# Designing a nanobody against a bacterial NAD(P)H-dependent oxidoreductase

Our target is a bacterial NAD(P)H-dependent oxidoreductase: MTDARKVLPEIVDSLNWRYATKKFDSEKKLDDETLEKLLEALRLSASSFGLQPWKFIVVSDPEIKKQLPAVSWGQMQPQDCSHLVVICRIAELDEAFVDKFLNASATTRGVTVDSLAPYSAMIKGFLSNSKDKETWAEKQCYIALGTLLTAAAHLGVDACPMEGFDAAAYDKILGLEKQGCHSVVICPVGYRASDDKYAQAPKVRFQAEDVIVRI

Our starting binder is a nanobody, numbered sequentially along its chain: QVKLEESGGGSVQAGGSLRLSCAASGHLPDDYLMGWFRQVPGKEREGVARINSGDGDTWYADSVRDRFTISQDNAKNTVYLQMNSLKLEDTAIYYCTLVYFSGSSIPRPYAVWGQGTQVTVSS

Predicted structure:
């Protein structure tokens, strides 16, 4: 390759190209390089405090995937996609989880955990005072979802974010209790089927002046 | 509002057959799924079979595959479940469902449930 960089798609073009894929081509899979780029982008998602109160379950086993339409209102995307990304919240947002994050922070920054004591107190105080930290963690999972959708579009990968699934059934089928997490939102990724009529549907967005206010 | 009218069901000996039907009326979207869930008293509902109104794609639970057949008559907005080779474990209340997913940015199902139809299989 010449010294010229690979041409990257323009961000607005990528976001216009993507849609909530209604039908995947079950014979087309992400190659390993593309999958790893997508998952790394997901892992780099921002979160409040940087606390990363999530776990990402990536399902590719066809025997597991075929169980999912029955608990997804008969939707086939969880089965027919290349990979199913299940975005989960951490089940117990306790002091041990915060300490795990602080230890990782100390190691990454090359400092002692004791030097992070003010930050520790801030995070633990927030969580102890929260009346619904599960909802807060779910909001963080949706930041990760947004990152995933944008990264997939940029890589030319189709994605369908879905809320219509039986979360308790997913947690059981996927063994998420033993992983210490609960499913929040799922996102099949793969490539659209050639006969997915929704690929040609115009996007519905409010006018910019209705939703973007400049001050 | 969408309404579902169920018919069929009843009692049959093991190895026998029954046919359920479910007619949808009201303002229907262009694309929806119709089918059946079943429930044994004291257990959660489980999906049995469904068909996509738009392309005719079907799905069957493993426990009924090759014994049950779902079909549709789109002119009447009606689906049928042919249940052959019935077993004792097929005894349940069968609920017709209609589920649709508008072309939203994050699909969210809307489900309409029928009143349920008893199917009893005896030895």
């Amino acid at each position: 390759m010449t010294d010229a960089r690979k041409v990257l798609p323009e961000i607005v073009d990528s976001l216009n190209w993507r849609y909530a894929t209604k039908k995947f081509d079950s014979e087309k899979k992400l190659d390993d390089e593309t999958l790893e780029k997508l998952l790394e982008a997901l892992r780099l998602s921002a979160s409040s405090f940087g606390l990363q109160p999530w776990k990402f379950i990536v399902v590719s086993d066809p025997e597991i995937k075929k169980q999912l339409p029955a608990v997804s209102w008969g939707q086939m995307q969880p089965q027919d996609c290349s990979h199913l990304v299940v975005i989960c919240r951490i089940a117990e947002l306790d002091e041990a989880f915060v300490d795990k994050f602080l230890n990782a922070s100390a190691t990454t920054r090359g400092v002692t955990v004791d030097s992070l004591a003010p930050y520790s107190a801030m995070i633990k105080g927030f969580l102890s005072n929260s009346k619904d930290k599960e909802t807060w963690a779910e909001k963080q999972c949706y930041i990760a979802l947004g990152t995933l959708l944008t990264a997939a579009a940029h890589l030319g990968v189709d994605a369908c974010p879905m809320e219509g699934f039986d979360a308790a059934a997913y947690d059981k089928i996927l063994g998420l209790e033993k992983q210490g997490c609960h499913s929040v939102v799922i996102c099949p990724v793969g490539y659209r089927a050639s006969d997915d009529k929704y690929a040609q549907a115009p996007k519905v967005r409010f006018q910019a002046e209705d939703v973007i206010v400049r001050i | 509002q969408v309404k579902l009218e169920e018919s069929g069901g009843g009692s049959v000996q093991a190895g026998g057959s029954l046919r359920l039907s479910c007619a949808a009326s009201g303002h229907l979207p262009d694309d929806y799924l119709m089918g059946w869930f079943r429930q044994v008293p004291g257990k959660e509902r489980e999906g049995v079979a469904r068909i996509n109104s738009g392309d005719g794609d079907t799905w069957y639970a493993d426990s009924v595959r090759d014994r049950f057949t779902i079909s549709q008559d789109n002119a009447k907005n009606t689906v049928y479940l042919q249940m052959n080779s019935l077993k004792l474990e097929d005894t349940a209340i069968y609920y017709c469902t209609l589920v649709y997913f508008s072309g939203s940015s994050i699909p969210r199902p809307y489900a309409v449930w029928g009143q349920g139809t008893q199917v009893t299989v005896s030895s």

Every structure and effect on binding here is a model's prediction, presumably a reasonable guess, but never a measurement.

## Leucine in place of Gly54

We begin in the binder's CDR2, where Gly54 makes no steady target contact. If we introduce leucine, what we see is tighter predicted binding, so this mutant becomes the running best. Leucine rests against the target's Lys197, probably supplying hydrophobic surface that glycine lacks.

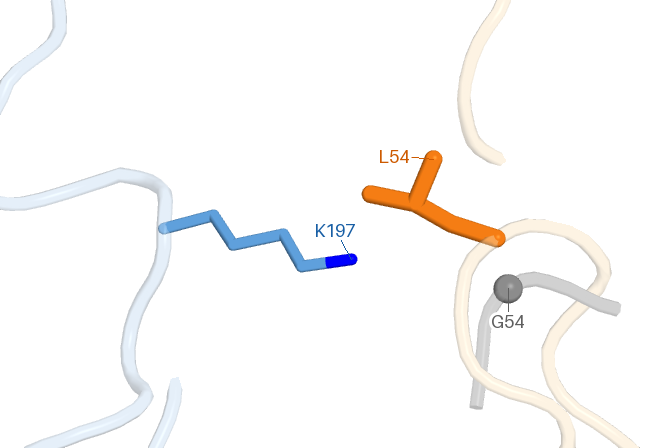
Leucine in place of Gly54 near the target's Lys197, with the old side chain gray, the new one orange and target residues blue. The close-ups each come from a single predicted structure, whose polar contacts are dashed; some don't hold up in repeat predictions, and the text doesn't count them.

## Asparagine in place of Ser104 and Pro107, proline in place of Ala111

In CDR3, Ser104 grazes the target's Ala20, Pro107 sits against its Ala20 and Cys160, and Ala111 touches its Trp73. Predicted binding after these swaps is stronger, and we keep them. Asn107 adds hydrogen bonds to the target's Gln75 and Pro161 backbone, a plausible contribution, though no swap is isolated. Pro111 still touches Trp73.

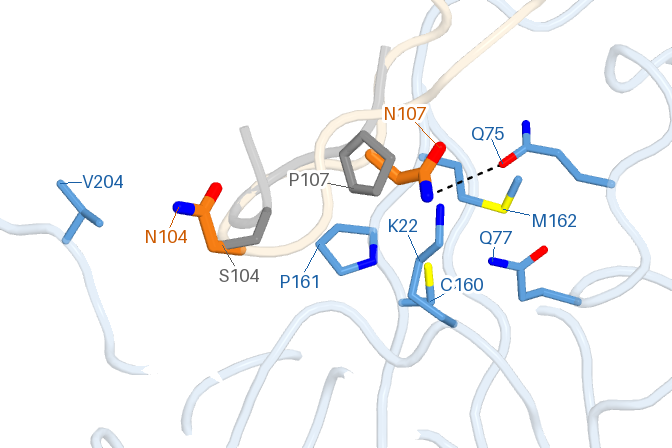
Asparagine in place of Pro107 and Ser104, with the target's Gln75, Pro161 and Val204.

## Glutamate in place of Asp30, isoleucine in place of Asp57, lysine in place of Arg108

Asp30 has no steady partner, Asp57 brushes the target's Met76, and Arg108 forms a salt bridge with its Glu163. Introduced into the running best, these swaps produce a predicted loss in binding. Lysine preserves the bridge and the other two make no steady contact, so the cause is unclear.

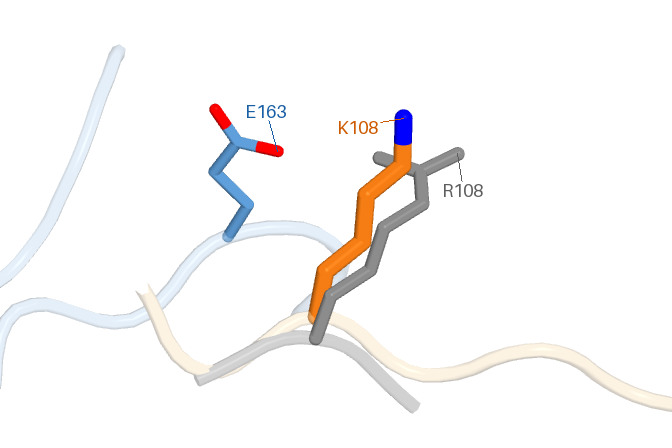
Lysine in place of Arg108, beside the target's Glu163.

## Isoleucine in place of Leu33, asparagine in place of Phe101, serine in place of Arg108

Leu33 touches the target's Gly74, Phe101 its Trp73 and Gln75, and Arg108 its Glu163. Modelled affinity following these swaps turns out far lower. The salt bridge gives way to a hydrogen bond, and several contacts with Trp73 fade; both losses may matter.

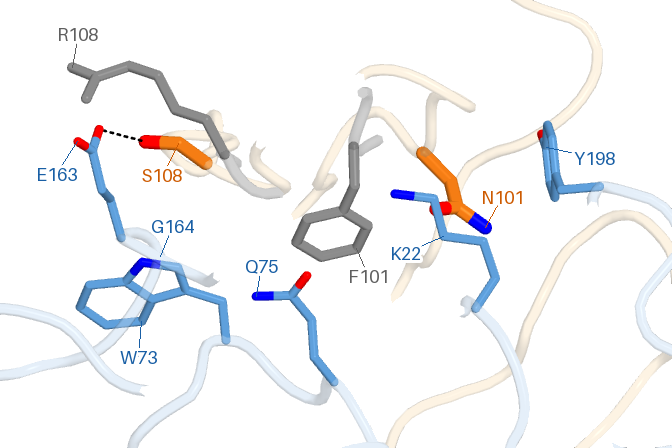
Asparagine in place of Phe101 and serine in place of Arg108, with the target's Trp73, Gln75 and Glu163.

## Arginine in place of Val99, methionine in place of Gly103, isoleucine in place of Arg108

Val99 leans on the target's Trp73, Gly103 skims its Ala20, Lys22 and Tyr198, and Arg108 pairs with its Glu163. If we introduce this trio, we see much looser predicted binding. The model cannot place the binder reliably, leaving no contacts to interpret.

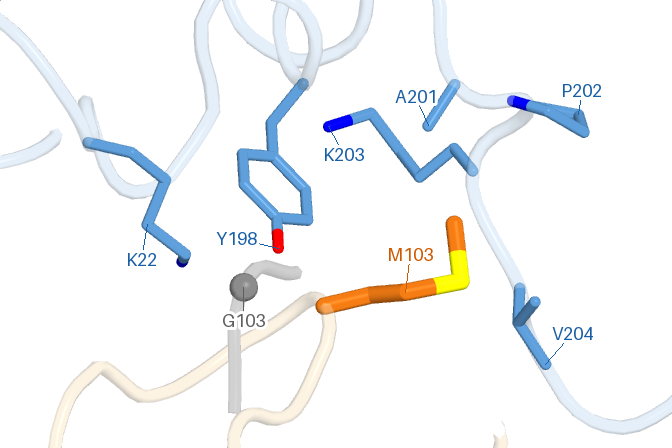
Methionine in place of Gly103, near the target's Lys22 and Tyr198.

## Serine in place of Gly103 and Asn107, asparagine in place of Ser105

Gly103 and Ser105 only graze the target, while Asn107 hydrogen-bonds to its Gln75. Computed binding after these swaps is about the same, so the running best stands. Ser107 retains that bond, suggesting another small polar residue can serve.

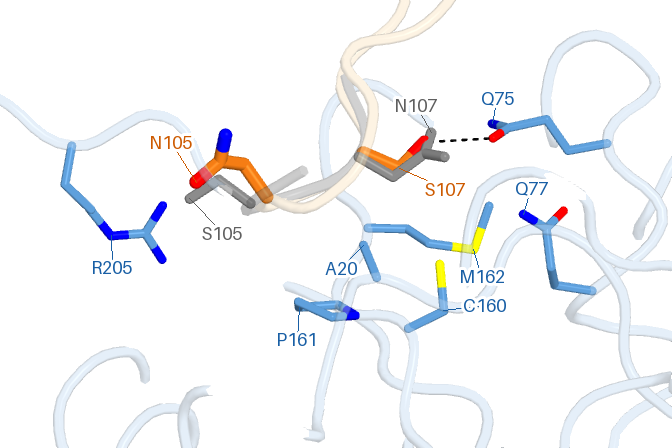
Serine in place of Asn107 and asparagine in place of Ser105, with the target's Ala20, Gln75 and Pro161.

## Aspartate in place of Asn52

Back in CDR2, Asn52 has no steady partner. Introduced into the running best, aspartate produces a predicted gain in binding, and we carry it forward. Both Asp52 and the binder's Asp31 now form salt bridges with the target's Lys22. With side-chain size almost unchanged, charge is the likely reason.

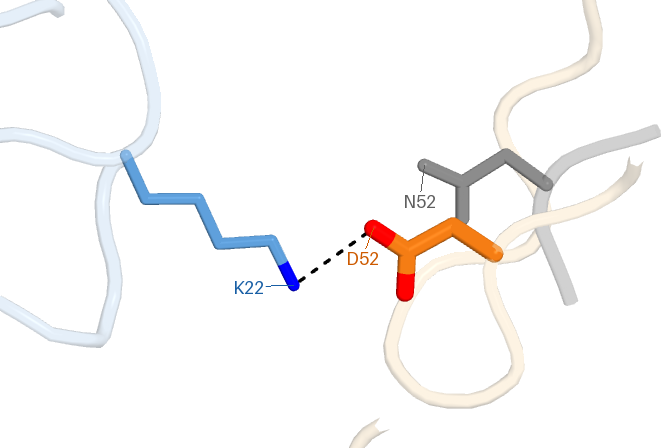
Aspartate in place of Asn52, beside the target's Lys22.

## Isoleucine in place of Phe101

Phe101 lies against the target's Trp73 and Gln75. Predicted affinity following this swap turns out essentially unchanged, and we keep phenylalanine. Isoleucine touches Gln75 without reaching Trp73, so the aromatic ring seems dispensable.

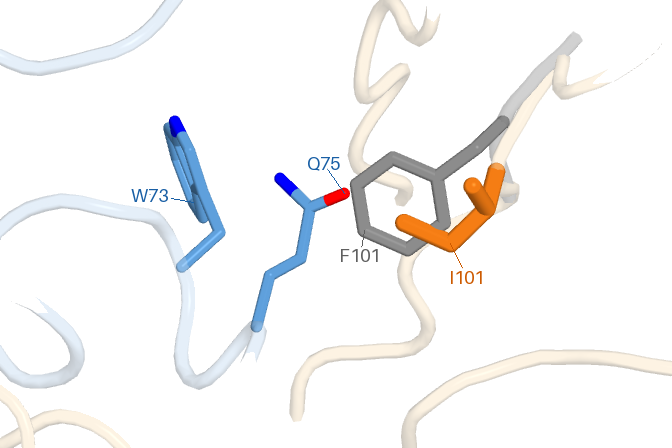
Isoleucine in place of Phe101, with the target's Trp73 and Gln75.

## Asparagine in place of Arg108

Now we change only Arg108, the partner of the target's Glu163. If we introduce asparagine, we see looser modelled binding. A hydrogen bond remains, but the salt bridge and packing disappear. Charge and reach probably both help, although the earlier lysine mutant cautions that a bridge guarantees nothing.

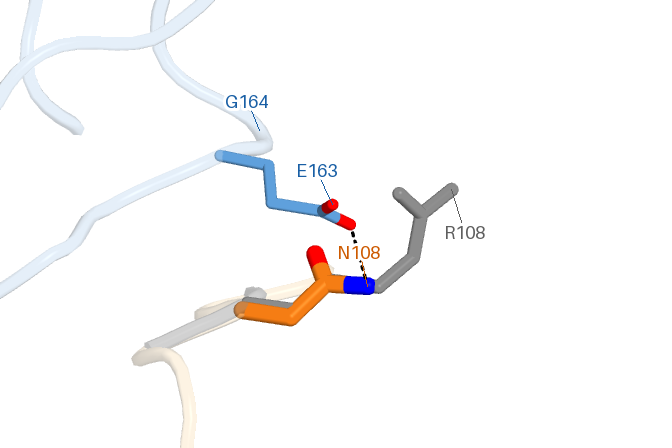
Asparagine in place of Arg108, near the target's Glu163 and Gly164.

## Alanine in place of Val99, isoleucine in place of Phe101, glycine in place of Ser105

Val99 and Phe101 touch the target's Trp73, and Ser105 brushes its Ala20 and Pro161. Predicted binding after these swaps is stronger, giving a new running best. Ala99 still meets Trp73, while the binder's Gly103 and Asn104 gain backbone hydrogen bonds to the target's Ala20 and Arg205, respectively. Perhaps smaller side chains let the loop settle, though isoleucine alone made little difference.

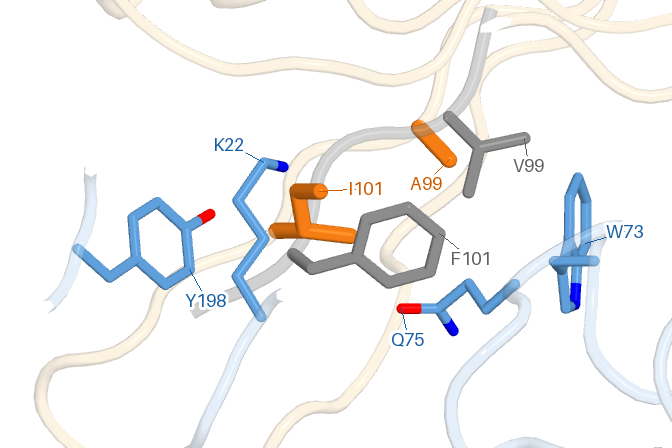
Isoleucine in place of Phe101 and alanine in place of Val99, with the target's Trp73 and Gln75.

## Phenylalanine in place of Ser102

Ser102 lightly touches the target's Ala20 and Tyr198. Introduced into the running best, phenylalanine produces a loss in computed binding. The ring finds no steady partner, and the contacts explain little more.

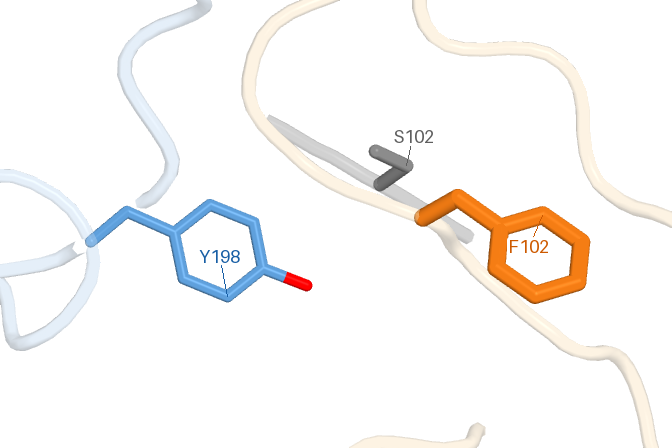
Phenylalanine in place of Ser102, with the target's Tyr198.

## Alanine in place of Arg50, phenylalanine in place of Leu54, glutamate in place of Asn107

Arg50 hydrogen-bonds to the target's Gly74 backbone, Leu54 covers its Lys197 and Tyr198, and Asn107 bonds to its Gln75. Predicted affinity following these swaps turns out much lower. Both hydrogen bonds vanish, and Phe54 misses Tyr198. Glu107 also brings negative charge near the target's Glu163, but we cannot apportion blame.

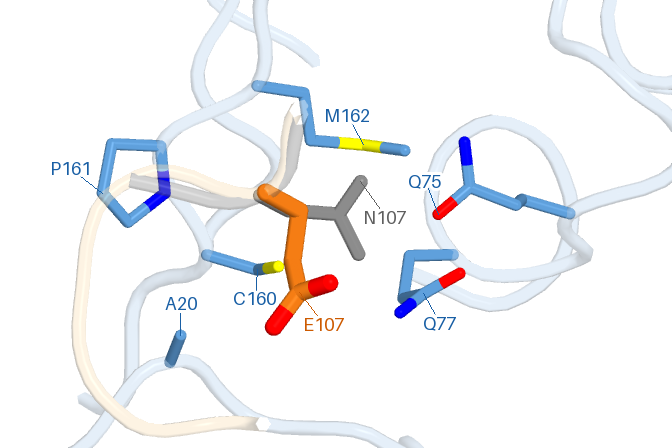
Glutamate in place of Asn107, with the target's Gln75, Cys160 and Met162.

## Threonine in place of Ile101, aspartate in place of Ser102, tyrosine in place of Asn104

Ile101 and Ser102 make only glancing contacts, while Asn104 hydrogen-bonds to the target's Val204 backbone and Arg205. If we introduce these swaps, we see looser predicted binding. Tyr104 leans on Val204 without those bonds, and the binder's Gly103 releases the target's Ala20. Lost polar anchoring is a plausible cause.

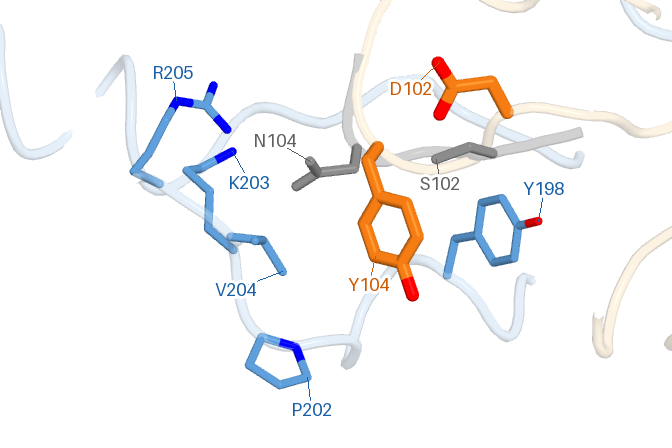
Tyrosine in place of Asn104 and aspartate in place of Ser102, with the target's Tyr198, Val204 and Arg205.

## Tyrosine in place of Gly103 and Asn104, alanine in place of Gly105

Gly103 bonds to the target's Ala20, Asn104 to its Val204 and Arg205, and Gly105 skims its Ala20 and Pro161. Modelled binding after these swaps is weaker. Tyr103 reaches the target's Lys22 and Tyr198, but this packing apparently cannot replace the hydrogen bonds lost at positions 103 and 104.

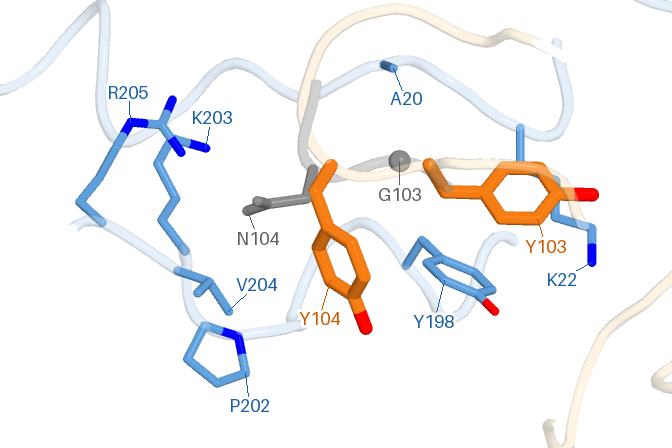
Tyrosine in place of Asn104 and Gly103, with the target's Lys22, Tyr198 and Arg205.

## Phenylalanine in place of Arg50

Arg50 touches the target's Gly74 and hydrogen-bonds to its backbone. Introduced into the running best, phenylalanine produces little net change in predicted binding, so arginine stays. The ring meets the target's Trp73 instead, perhaps offsetting the lost bond.

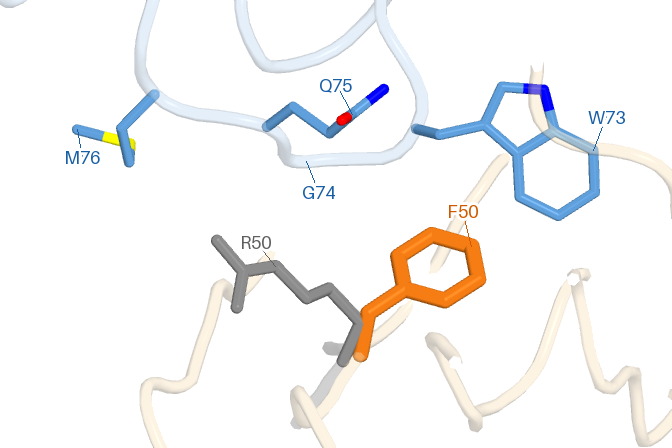
Phenylalanine in place of Arg50, with the target's Trp73 and Gly74.

## Tyrosine in place of Asn107

Asn107 bonds to the target's Gln75 and the backbone of its Pro161 and Glu163. Computed affinity following this swap turns out lower. Tyrosine touches more of the target, yet the Gln75 bond goes, as do bonds from the binder's Gly103 and Asn104. Its bulk probably displaces the loop.

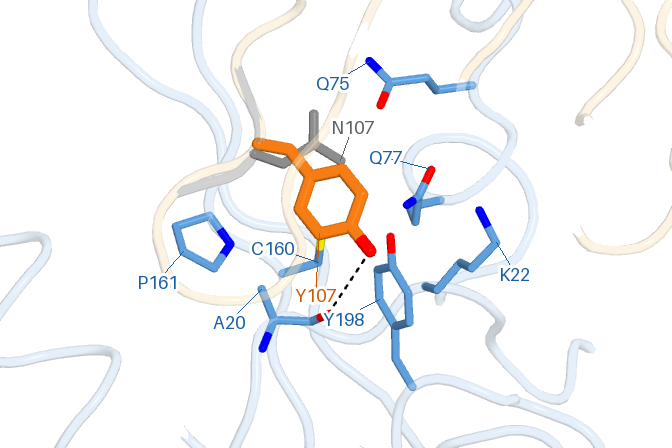
Tyrosine in place of Asn107, with the target's Ala20, Lys22, Gln75 and Tyr198.

## Histidine in place of Leu33, glutamine in place of Asp52, arginine in place of Leu54

Leu33 touches the target's Gln75, Asp52 pairs with its Lys22, and Leu54 covers its Lys197 and Tyr198. If we introduce these swaps, we see far looser predicted binding. None holds a steady contact, and both salt bridges to Lys22 disappear. Trading negative charge for positive beside lysines is likely unfavorable.

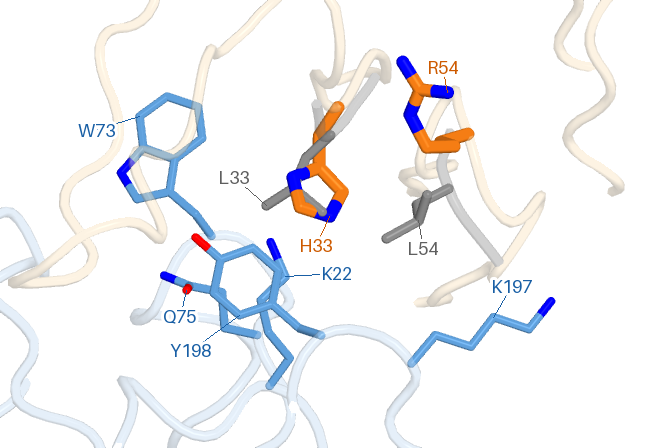
Arginine in place of Leu54 and histidine in place of Leu33, with the target's Lys22, Gln75 and Lys197.

## Tyrosine in place of Ile106

Ile106 nestles among the target's Tyr142, Pro161, Met162 and Glu163. Predicted binding after this swap is much weaker. Tyrosine reaches the target's Leu145 but loses Met162, and the binder's Leu33 and Ala99 lose contacts too. The ring may be too large for this spot.

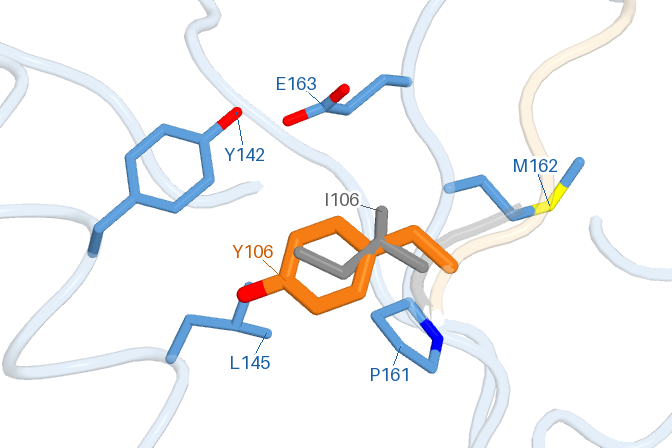
Tyrosine in place of Ile106, with the target's Tyr142, Leu145 and Met162.

## What this target wants

Our overall best carries Asp52, Leu54, Ala99, Ile101, Asn104, Gly105, Asn107 and Pro111. It is predicted to bind far better than the start, with a confidently modelled interface.

Here is its sequence: QVKLEESGGGSVQAGGSLRLSCAASGHLPDDYLMGWFRQVPGKEREGVARIDSLDGDTWYADSVRDRFTISQDNAKNTVYLQMNSLKLEDTAIYYCTLAYISGNGINRPYPVWGQGTQVTVSS

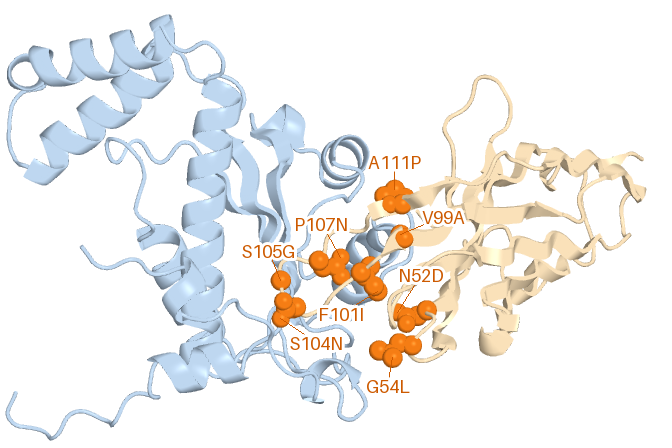
The final complex, with the target pale blue, the binder pale orange and side chains that differ from the start as orange spheres.

The predictions favor matched charges: binder aspartates at 31 and 52 for the target's Lys22, another at 57 for its Lys23, and arginine at 108 for its Glu163. They favor nonpolar contacts from Leu54 to the target's Lys197 and Tyr198, from Ile106 around its Met162, and from Ala99, Pro109, Pro111 and Trp113 to its Trp73.

In CDR3, they favor compact residues that preserve hydrogen bonds: Gly103 to the target's Ala20, Asn104 to its Val204 and Arg205, and asparagine or perhaps serine at 107 to its Gln75. Binder positions 50 and 101 allow some choice. What the predictions discourage is removing those charges or placing aromatic rings at 102, 106 or 107, and probably at 103 or 104, even when a ring touches more of the target.